A cysteine near the start of the chain marks one end of this site on uridine kinase from Eubacteriales. From there, a mostly helical surface of mixed hydrophobic and charged side chains faces a 75-residue minibinder.

Target sequence: MDYCGAITNYREVFHAVEKLRKRESPCIVAIDGMCGSGKSFLADLLAKTFDSNVFHMDDYFLPPEMKTEERLAKPGENVHYERFKKEILEAVVRKETVVCRPYLCGLQKYGGERRAEPKKLTIIEGVYCLHPELRDYYTLKVFLSVDDKVQRERILCRNGEEKLEQFINQWIPLENLYFEQLGIKDLCDIVVDTTHFG

Starting binder: MDLEEKLRSMSKEEAKEEMKKIVKELIKEIDNKRRKKELENFYEYLDYADNKDTIIEIFIHKLKKVLKELKKQKQ

Here is the predicted structure of the unmutated complex.
């Protein structure tokens, strides 16, 4: 795979990260956006380019006992932002080793301990990462969008038909509520439409 | 010492400059437009890239492809 060619699609992001990582310490870049928009790919591309730690919101979804009707009714409350803040963001801003335990949503259990030494650049990737309790930690906020048709095609290719139906009926509506009610796209410094990316 | 060993023994900045010089010369020699574009993209990547081991790994992989192409060109 030619990662180097992909940089041309994200030049604004790369330019911003290059400048900020030299000026800010720590530099924390958040990548929010629609599922199927390529958030994980951009995070990986940045991590291969810049020496960085990467943390994923997918490791911080709620365990079943926290998925109450009250909690899930609030936009962006499907993530354990309290734990993400305490385990990840507080350590990053203090320039301390991050010690954290991913929640393995598919297995409904916590994984083993992960340790990450401080680095100049930290990348936070995942929908909901711009939750009100998290967003003020970030140096740069990036939103990735994709047209609905292309989104569905990408999810189908990645996850299969059964999962696509779950995304359409459950996850995408929750994400859209979050984006709309909290004005997530408007909060971001850079918006990238990935619809026509290969 | 082969090229990969030489690059790994250099500082990151020295290795980047050496790779830039090599890539710039290869761009002049390669006729294949796809391979030329890939080299140009790698040249730009070197301006951003911060992980020496990753940069060298990518460079060596690309170099092998380009050298095969140049051999075909000169037949």
């Amino acid at each position: 795979m030619d990662y180097c060619g992909a940089i041309t699609n994200y030049r604004e992001v790369f330019h911003a990260v290059e400048k900020l990582r030299k000026r800010e310490s720590p530099c924390i870049v958040a990548i929010d956006g629609m599922c199927g928009s390529g958030k994980s790919f951009l995070a990986d591309l940045l991590a291969k380019t810049f020496d960085s730690n990467v943390f994923h919101m997918d490791d911080y979804f709620l365990p079943p006992e926290m998925k109450t009707e009250e909690r899930l009714a609030k936009p962006g409350e499907n993530v354990h932002y309290e734990r993400f803040k305490k385990e990840i963001l507080e350590a990053v801003v203090r320039k301390e080793t991050v010690v954290c335990r991913p929640y393995l949503c598919g297995l409904q259990k916590y994984g083993g301990e992960r340790r990450a030494e401080p680095k100049k650049l930290t990348i936070i990737e995942g929908v909901y990462c711009l939750h009100p309790e998290l967003r003020d930690y970030y140096t740069l906020k990036v939103f990735l969008s994709v047209d609905d048709k292309v989104q569905r095609e990408r999810i189908l290719c990645r996850n299969g038909e059964e999962k696509l139906e779950q995304f359409i009926n459950q996850w995408i509506p929750l994400e859209n509520l979050y984006f709309e009610q909290l004005g997530i796209k408007d909060l971001c410094d850079i918006v990238v439409d990935t619809t026509h990316f290969g | 010492m082969d090229l990969e060993e030489k690059l790994r023994s250099m500082s990151k900045e020295e290795a980047k400059e050496e790779m830039k010089k090599i890539v710039k010369e290869l761009i002049k020699e390669i006729d294949n437009k796809r391979r030329k574009k890939e080299l140009e993209n790698f040249y730009e990547y070197l301006d951003y890239a911060d992980n020496k081991d990753t940069i060298i790994e990518i460079f060596i992989h690309k170099l092998k492809k380009v050298l095969k192409e140049l051999k075909k060109q000169k037949q």

Every structure here is predicted, and every verdict on binding is computed from those structures rather than measured.

At the outset, the binder's third helix lies along the target, with N41 against target C4 and G5, and E44 in a salt bridge with target R11. Binder Y45 and Y48 cover a patch that includes target I7, F14, T49 and F50. In the following loop, binder D50 pairs with target R21, while K62 on the fourth helix pairs with target D2. Each candidate is made from the current lead, initially this design, and compared with it.

## Candidate 1: F42V

Binder F42, on the third helix, only grazes target C4. The complex bearing F42V is predicted to be much tighter than the starting one, and it becomes the current lead.

Valine also only grazes C4, but its neighbors shift. Binder N41 leaves target C4 and G5 to hydrogen-bond with T8 and R11, binder E44 gains a hydrogen bond to target H15, and binder Y45 loses C4. Removing the bulky ring probably lets the helix settle differently.

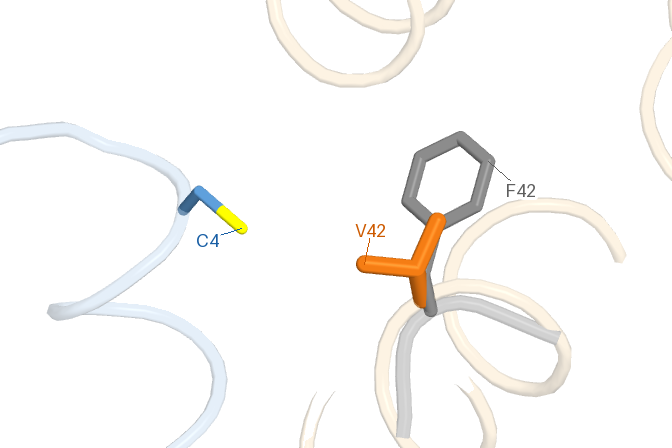
F42V near target C4, with the old binder laid onto the new pose, the old side chain in gray, the new one in orange and the target in blue. Here and below, any dashes link polar atoms that lie close in one sampled model; the discussion ignores those that don't recur across predictions.

## Candidate 2: Y45L and E57Y

Binder Y45 rests on target I7 and T49 and hydrogen-bonds to T49, while binder E57 brushes target Y3. With Y45L and E57Y, the binder is expected to grip far worse, so the current lead stays.

No reliable pose emerges. Leucine lacks tyrosine's broad ring and hydrogen-bonding group, a plausible cost, but E57Y may share the blame.

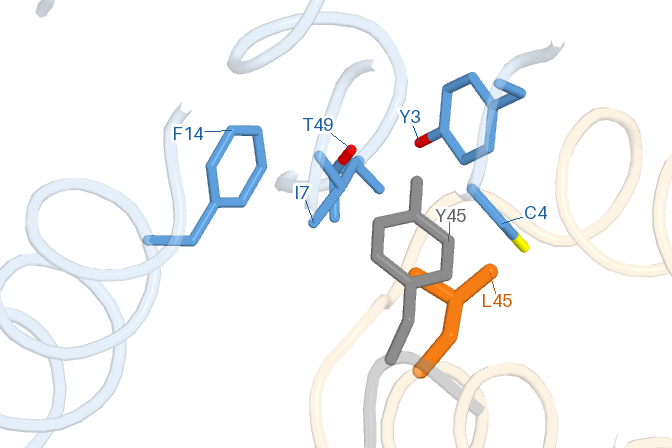
Y45L with target Y3, C4, I7, F14 and T49.

## Candidate 3: T54D

Binder T54, on the fourth helix, lies against target K48 and hydrogen-bonds to its backbone. For the T54D variant, predicted binding deteriorates sharply, and the substitution is dropped.

The binder's placement becomes uncertain. An acid near a lysine may look attractive, but aspartate cannot donate a hydrogen bond to a backbone carbonyl, and its charge may be costly in such close quarters.

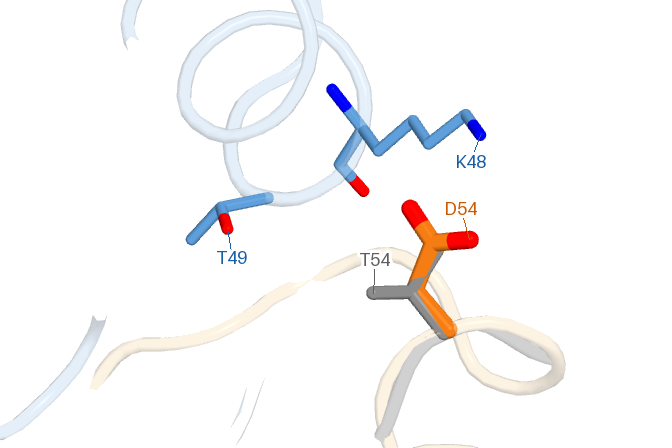
T54D laid onto the earlier pose, beside target K48 and T49.

## Candidate 4: K37R and N41D

Binder K37 makes no lasting target contact, and binder N41 hydrogen-bonds to target T8 and R11. In this model, K37R and N41D appear to leave the binder better at binding, and both are carried forward.

D41 keeps the hydrogen bond to T8, packs against it and forms a salt bridge with R11. Binder R37 brings a like charge near R11, which is normally unfavorable. The fit of D41 may help, but neither substitution is tested alone.

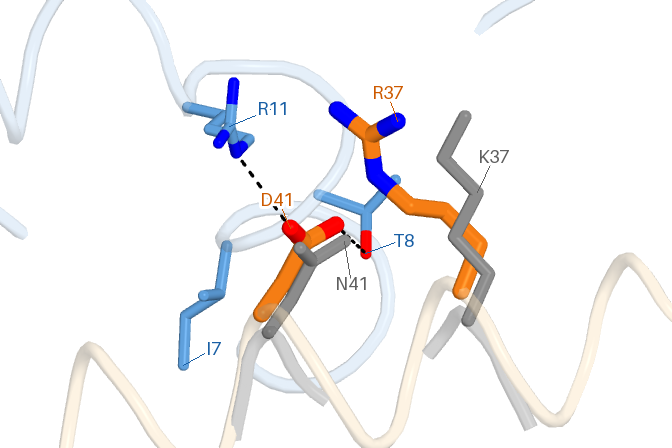
N41D and K37R with target I7, T8 and R11.

## Candidate 5: T54Q

In the current lead, binder T54 sits against target K48. The complex bearing T54Q is likely looser, so threonine stays.

Glutamine keeps the K48 contact and also reaches target Y3, so the contacts do not explain the loss. Taken with T54D, this suggests a position suited to a compact, uncharged side chain.

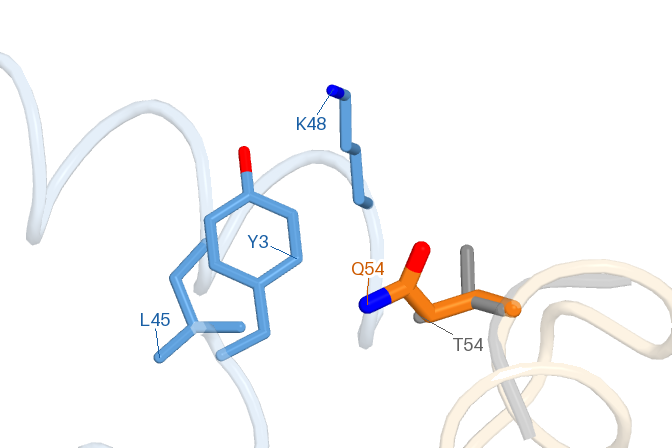
T54Q with target Y3, L45 and K48.

## Candidate 6: E44D and Y48H

Binder E44 hydrogen-bonds to target H15. Binder Y48 covers target F14, E18, T49 and F50, and its backbone hydrogen-bonds to target R21. With E44D and Y48H, the modelled grip is far weaker, and neither is kept.

The prediction finds no convincing pose. Aspartate may fall short of H15, and histidine offers the phenylalanines a smaller, more polar ring. Either could be responsible.

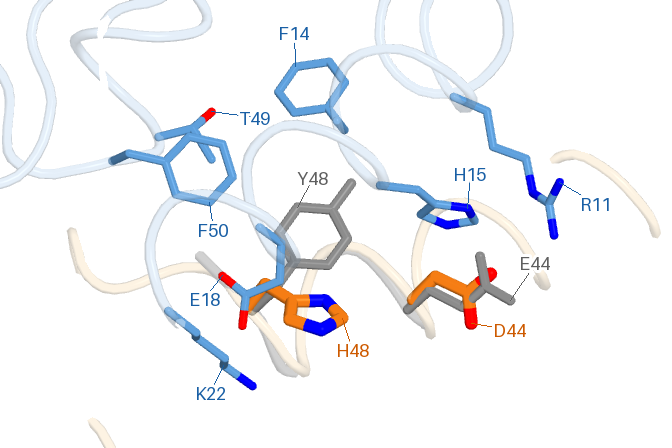
Y48H and E44D laid onto the earlier pose, with target R11, F14, H15, E18 and F50.

## Candidate 7: R37Y and N51A

Binder R37 sits near target R11, and binder N51, in the loop, lightly touches target K48 and T49. For the variant with R37Y and N51A, binding probably deteriorates greatly, and the current lead stands.

There is no dependable pose, and such light contacts do not explain so large a loss. Asparagine often shapes turns, so N51 may support the loop, although R37Y cannot be ruled out.

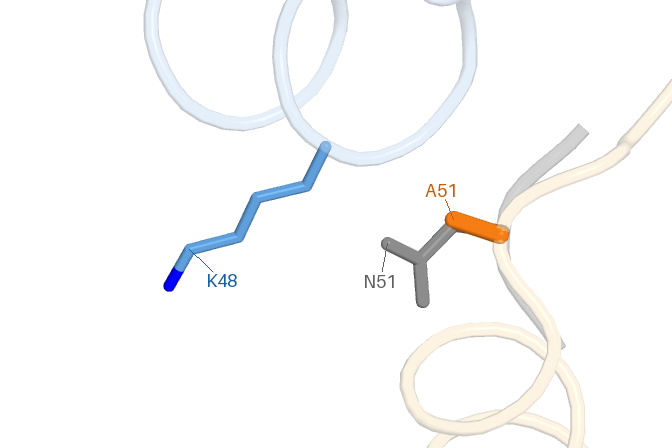
N51A laid onto the earlier pose, near target K48.

## Candidate 8: K62I

Binder K62 now lies against target C4, without its original salt bridge. In this model, K62I appears to leave the binder much better at binding, making it the current lead.

Isoleucine keeps the C4 contact, and a nonpolar side chain plausibly suits cysteine better than a charged one. Elsewhere, binder R34 gains packing on target T8 and hydrogen bonds to N9 and the G5 backbone, so the benefit may be partly indirect.

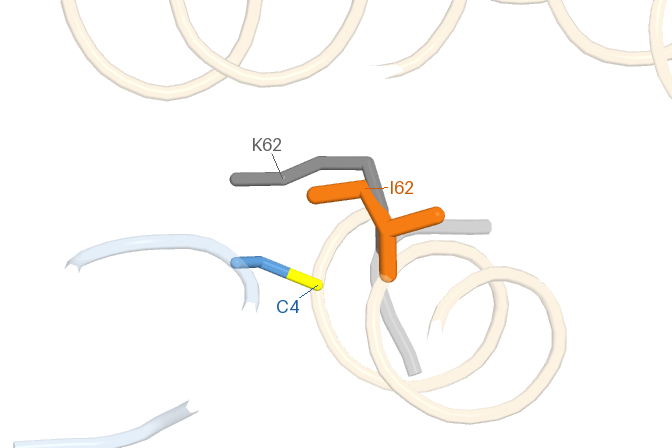
K62I beside target C4.

## Candidate 9: E44D and Y45R

Binder E44 hydrogen-bonds to target H15, while binder Y45 covers target I7, F14 and T49 and hydrogen-bonds to T49. The complex bearing E44D and Y45R is likely far looser, so both are discarded.

No pose is trustworthy. Arginine would bring a charge to a largely hydrophobic patch, but E44D also appears in candidate 6 and could account for both losses.

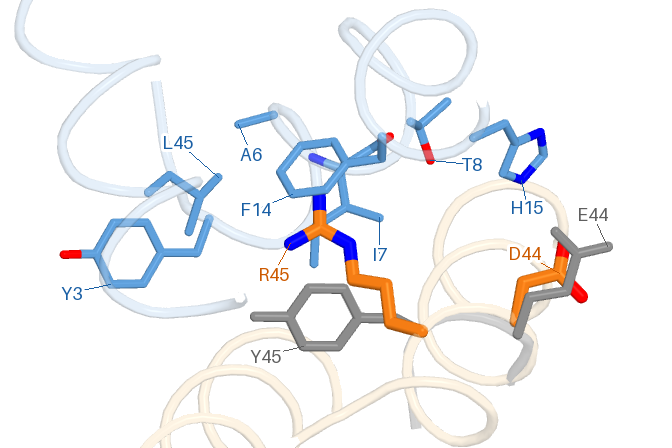
Y45R and E44D laid onto the earlier pose, with target I7, T8, F14, H15 and L45.

## Candidate 10: E38Q, Y45W and D50E

Binder E38 skims target C4, G5 and T8, and binder Y45 covers target I7, F14 and T49. Binder D50 pairs with target R21, touches F50 and hydrogen-bonds to the backbone at T49 and D51. With E38Q, Y45W and D50E, the binder is predicted to grip better, and all three join the current lead.

Q38 settles on C4, W45 reproduces tyrosine's contacts, including the T49 hydrogen bond, and E50 keeps aspartate's contacts while also packing against R21. Binder R35 gains a salt bridge with target D2, and both R35 and V42 close on C4, while R34 lets go of the target. Fuller coverage of C4 may explain the gain, but no single substitution can be credited.

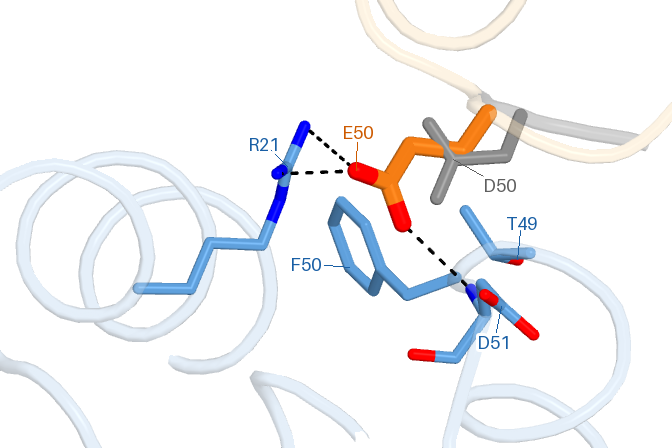
D50E with target R21, T49, F50 and D51.

## Candidate 11: D41S

Binder D41 packs against and hydrogen-bonds to target T8, and forms a salt bridge with target R11. For the D41S variant, binding probably persists about unchanged, and the current lead keeps aspartate.

Serine retains only the packing on T8. Binder Q38 now also touches T8, and binder E50 shifts its packing from target R21 to D51. The salt bridge at position 41 seems dispensable, perhaps because binder E44 also pairs with R11 in the current lead.

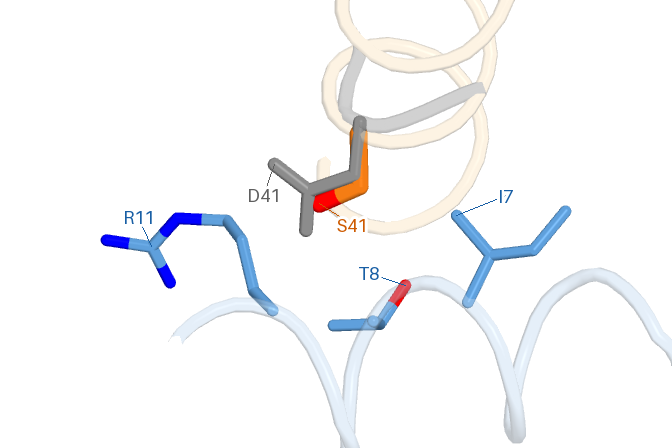
D41S with target I7, T8 and R11.

## Candidate 12: R35S and V42L

Binder R35 pairs with target D2, and both it and binder V42 touch target C4. In this model, R35S and V42L appear to leave the binder worse at binding, and neither is adopted.

S35 has no lasting contact, and L42 merely brushes target I7. Binder N51 also loses packing on target T49 and F50, as does binder K65 on D2. Weaker coverage of D2 and C4 is a likely cause, though the substitutions cannot be separated.

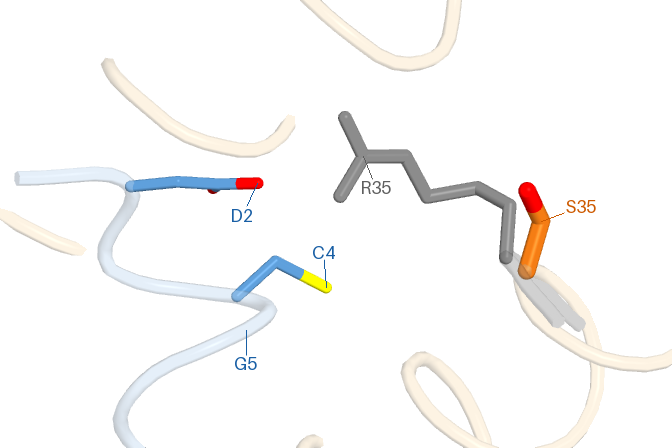
R35S with target D2, C4 and G5.

## Candidate 13: H61E

Binder H61 leans on target Y3. The complex bearing H61E is likely no different in strength, so histidine stays.

Glutamate leans on Y3 too, suggesting that this contact needs neither a ring nor a particular charge.

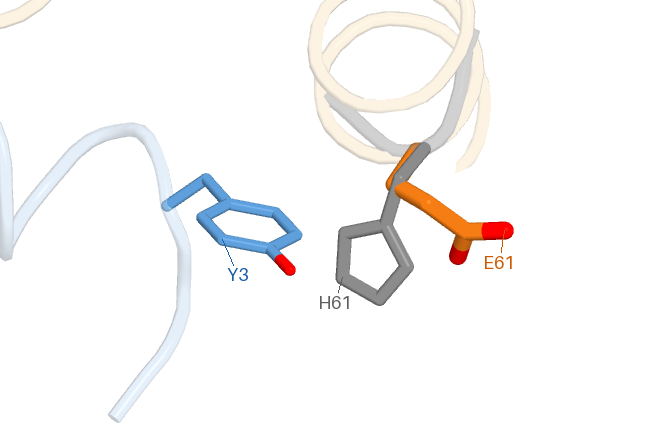
H61E beside target Y3.

## Candidate 14: R37H, E44Y and I58F

Binder R37 grazes target T8, and binder I58 lies against target Y3 and K48. Binder E44 pairs with target R11, and both packs against and hydrogen-bonds to H15. With R37H, E44Y and I58F, the computed grip is worse, and the current lead holds.

H37 still grazes T8, and F58 adds a contact with target L45. Y44 keeps only the packing on H15, and binder N51 loses a hydrogen bond to the backbone of target D51. The lost polar bonds may outweigh the extra packing, but any of the three substitutions could contribute.

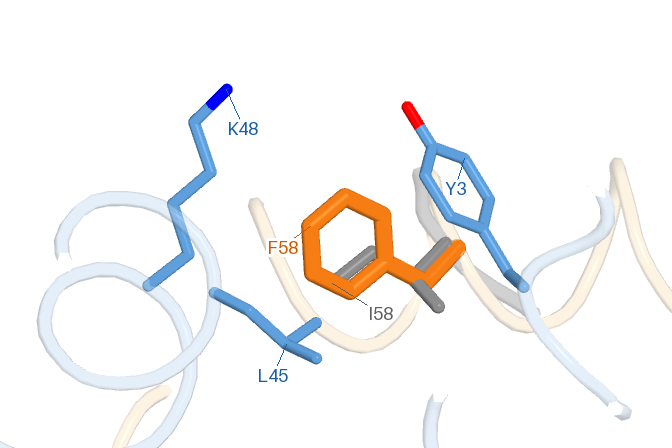
I58F with target Y3, L45 and K48.

## Candidate 15: W45Y

Binder W45 covers target I7, F14 and T49 and hydrogen-bonds to T49. For the W45Y variant, predicted binding stays about the same, and tryptophan is retained.

Tyrosine makes the same contacts, so either aromatic hydrogen-bond donor seems to serve. The gain in candidate 10 therefore probably owes little to tryptophan.

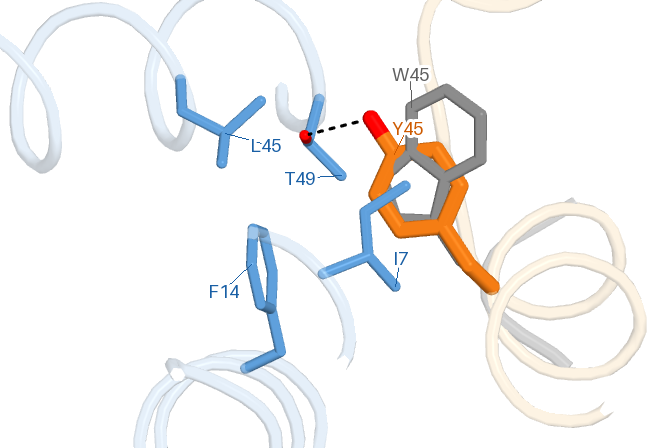
W45Y with target I7, F14, L45 and T49.

## Candidate 16: E50Q

Binder E50 forms a salt bridge with target R21, packs against R21 and F50, and hydrogen-bonds to the backbone at T49 and D51. In this model, E50Q appears to leave the binder no better or worse at binding, so glutamate remains.

Glutamine loses only the salt bridge. Packing and backbone hydrogen bonds seem to matter more here than charge.

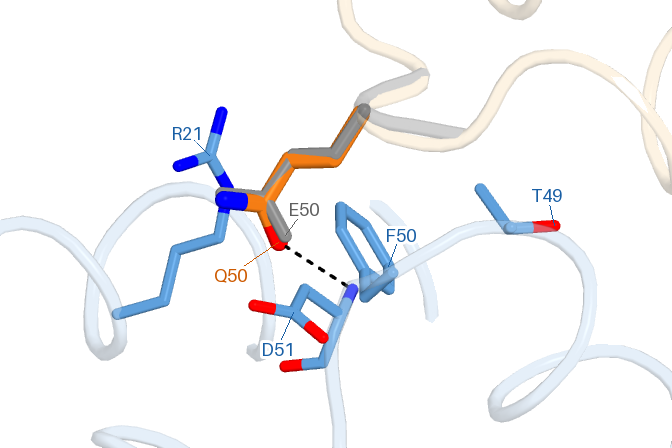
E50Q with target R21, T49, F50 and D51.

## What the target asks of a binder

The best design overall is candidate 10, which carries K37R, E38Q, N41D, F42V, Y45W, D50E and K62I. Its interface is confidently modelled, and it is predicted to bind far better than the starting design.

Final binder: MDLEEKLRSMSKEEAKEEMKKIVKELIKEIDNKRRKRQLEDVYEWLDYAENKDTIIEIFIHILKKVLKELKKQKQ

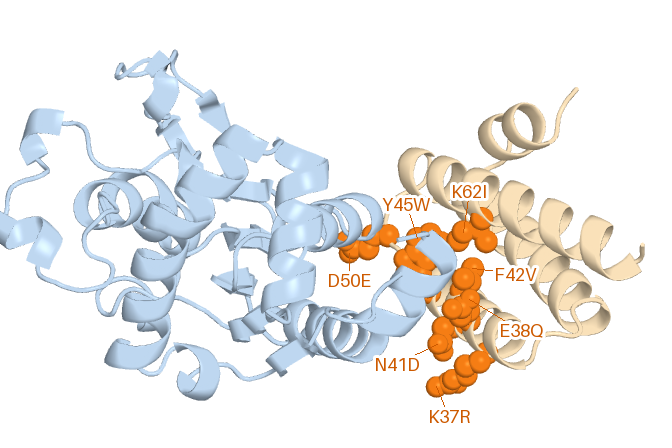
The final complex, with the target in pale blue, the binder in pale orange and the side chains that differ from the start as orange spheres.

The predictions favor surrounding target C4 with modest nonpolar side chains. Valine at binder position 42 and isoleucine at 62 each bring a large predicted gain alone. Binder R35, Q38 and L39 complete that cover, while R35 and K65 pair with target D2.

In the middle of the site, they favor tyrosine or tryptophan at binder position 45 over target I7, F14 and T49, tyrosine at 48 over target F14 and F50, and glutamate at 44 reaching target R11 and H15. Around target K48, they favor compact, neutral threonine at 54, with binder N51 hydrogen-bonding to the nearby target backbone. Binder positions 41, 50 and 61 each tolerate a change of charge.

The clearest things to avoid are phenylalanine at binder position 42, lysine at 62, and aspartate or glutamine at 54. Replacing binder E44, Y48 or N51, or removing the ring at 45, also looks risky, although those predicted losses all come from combined substitutions.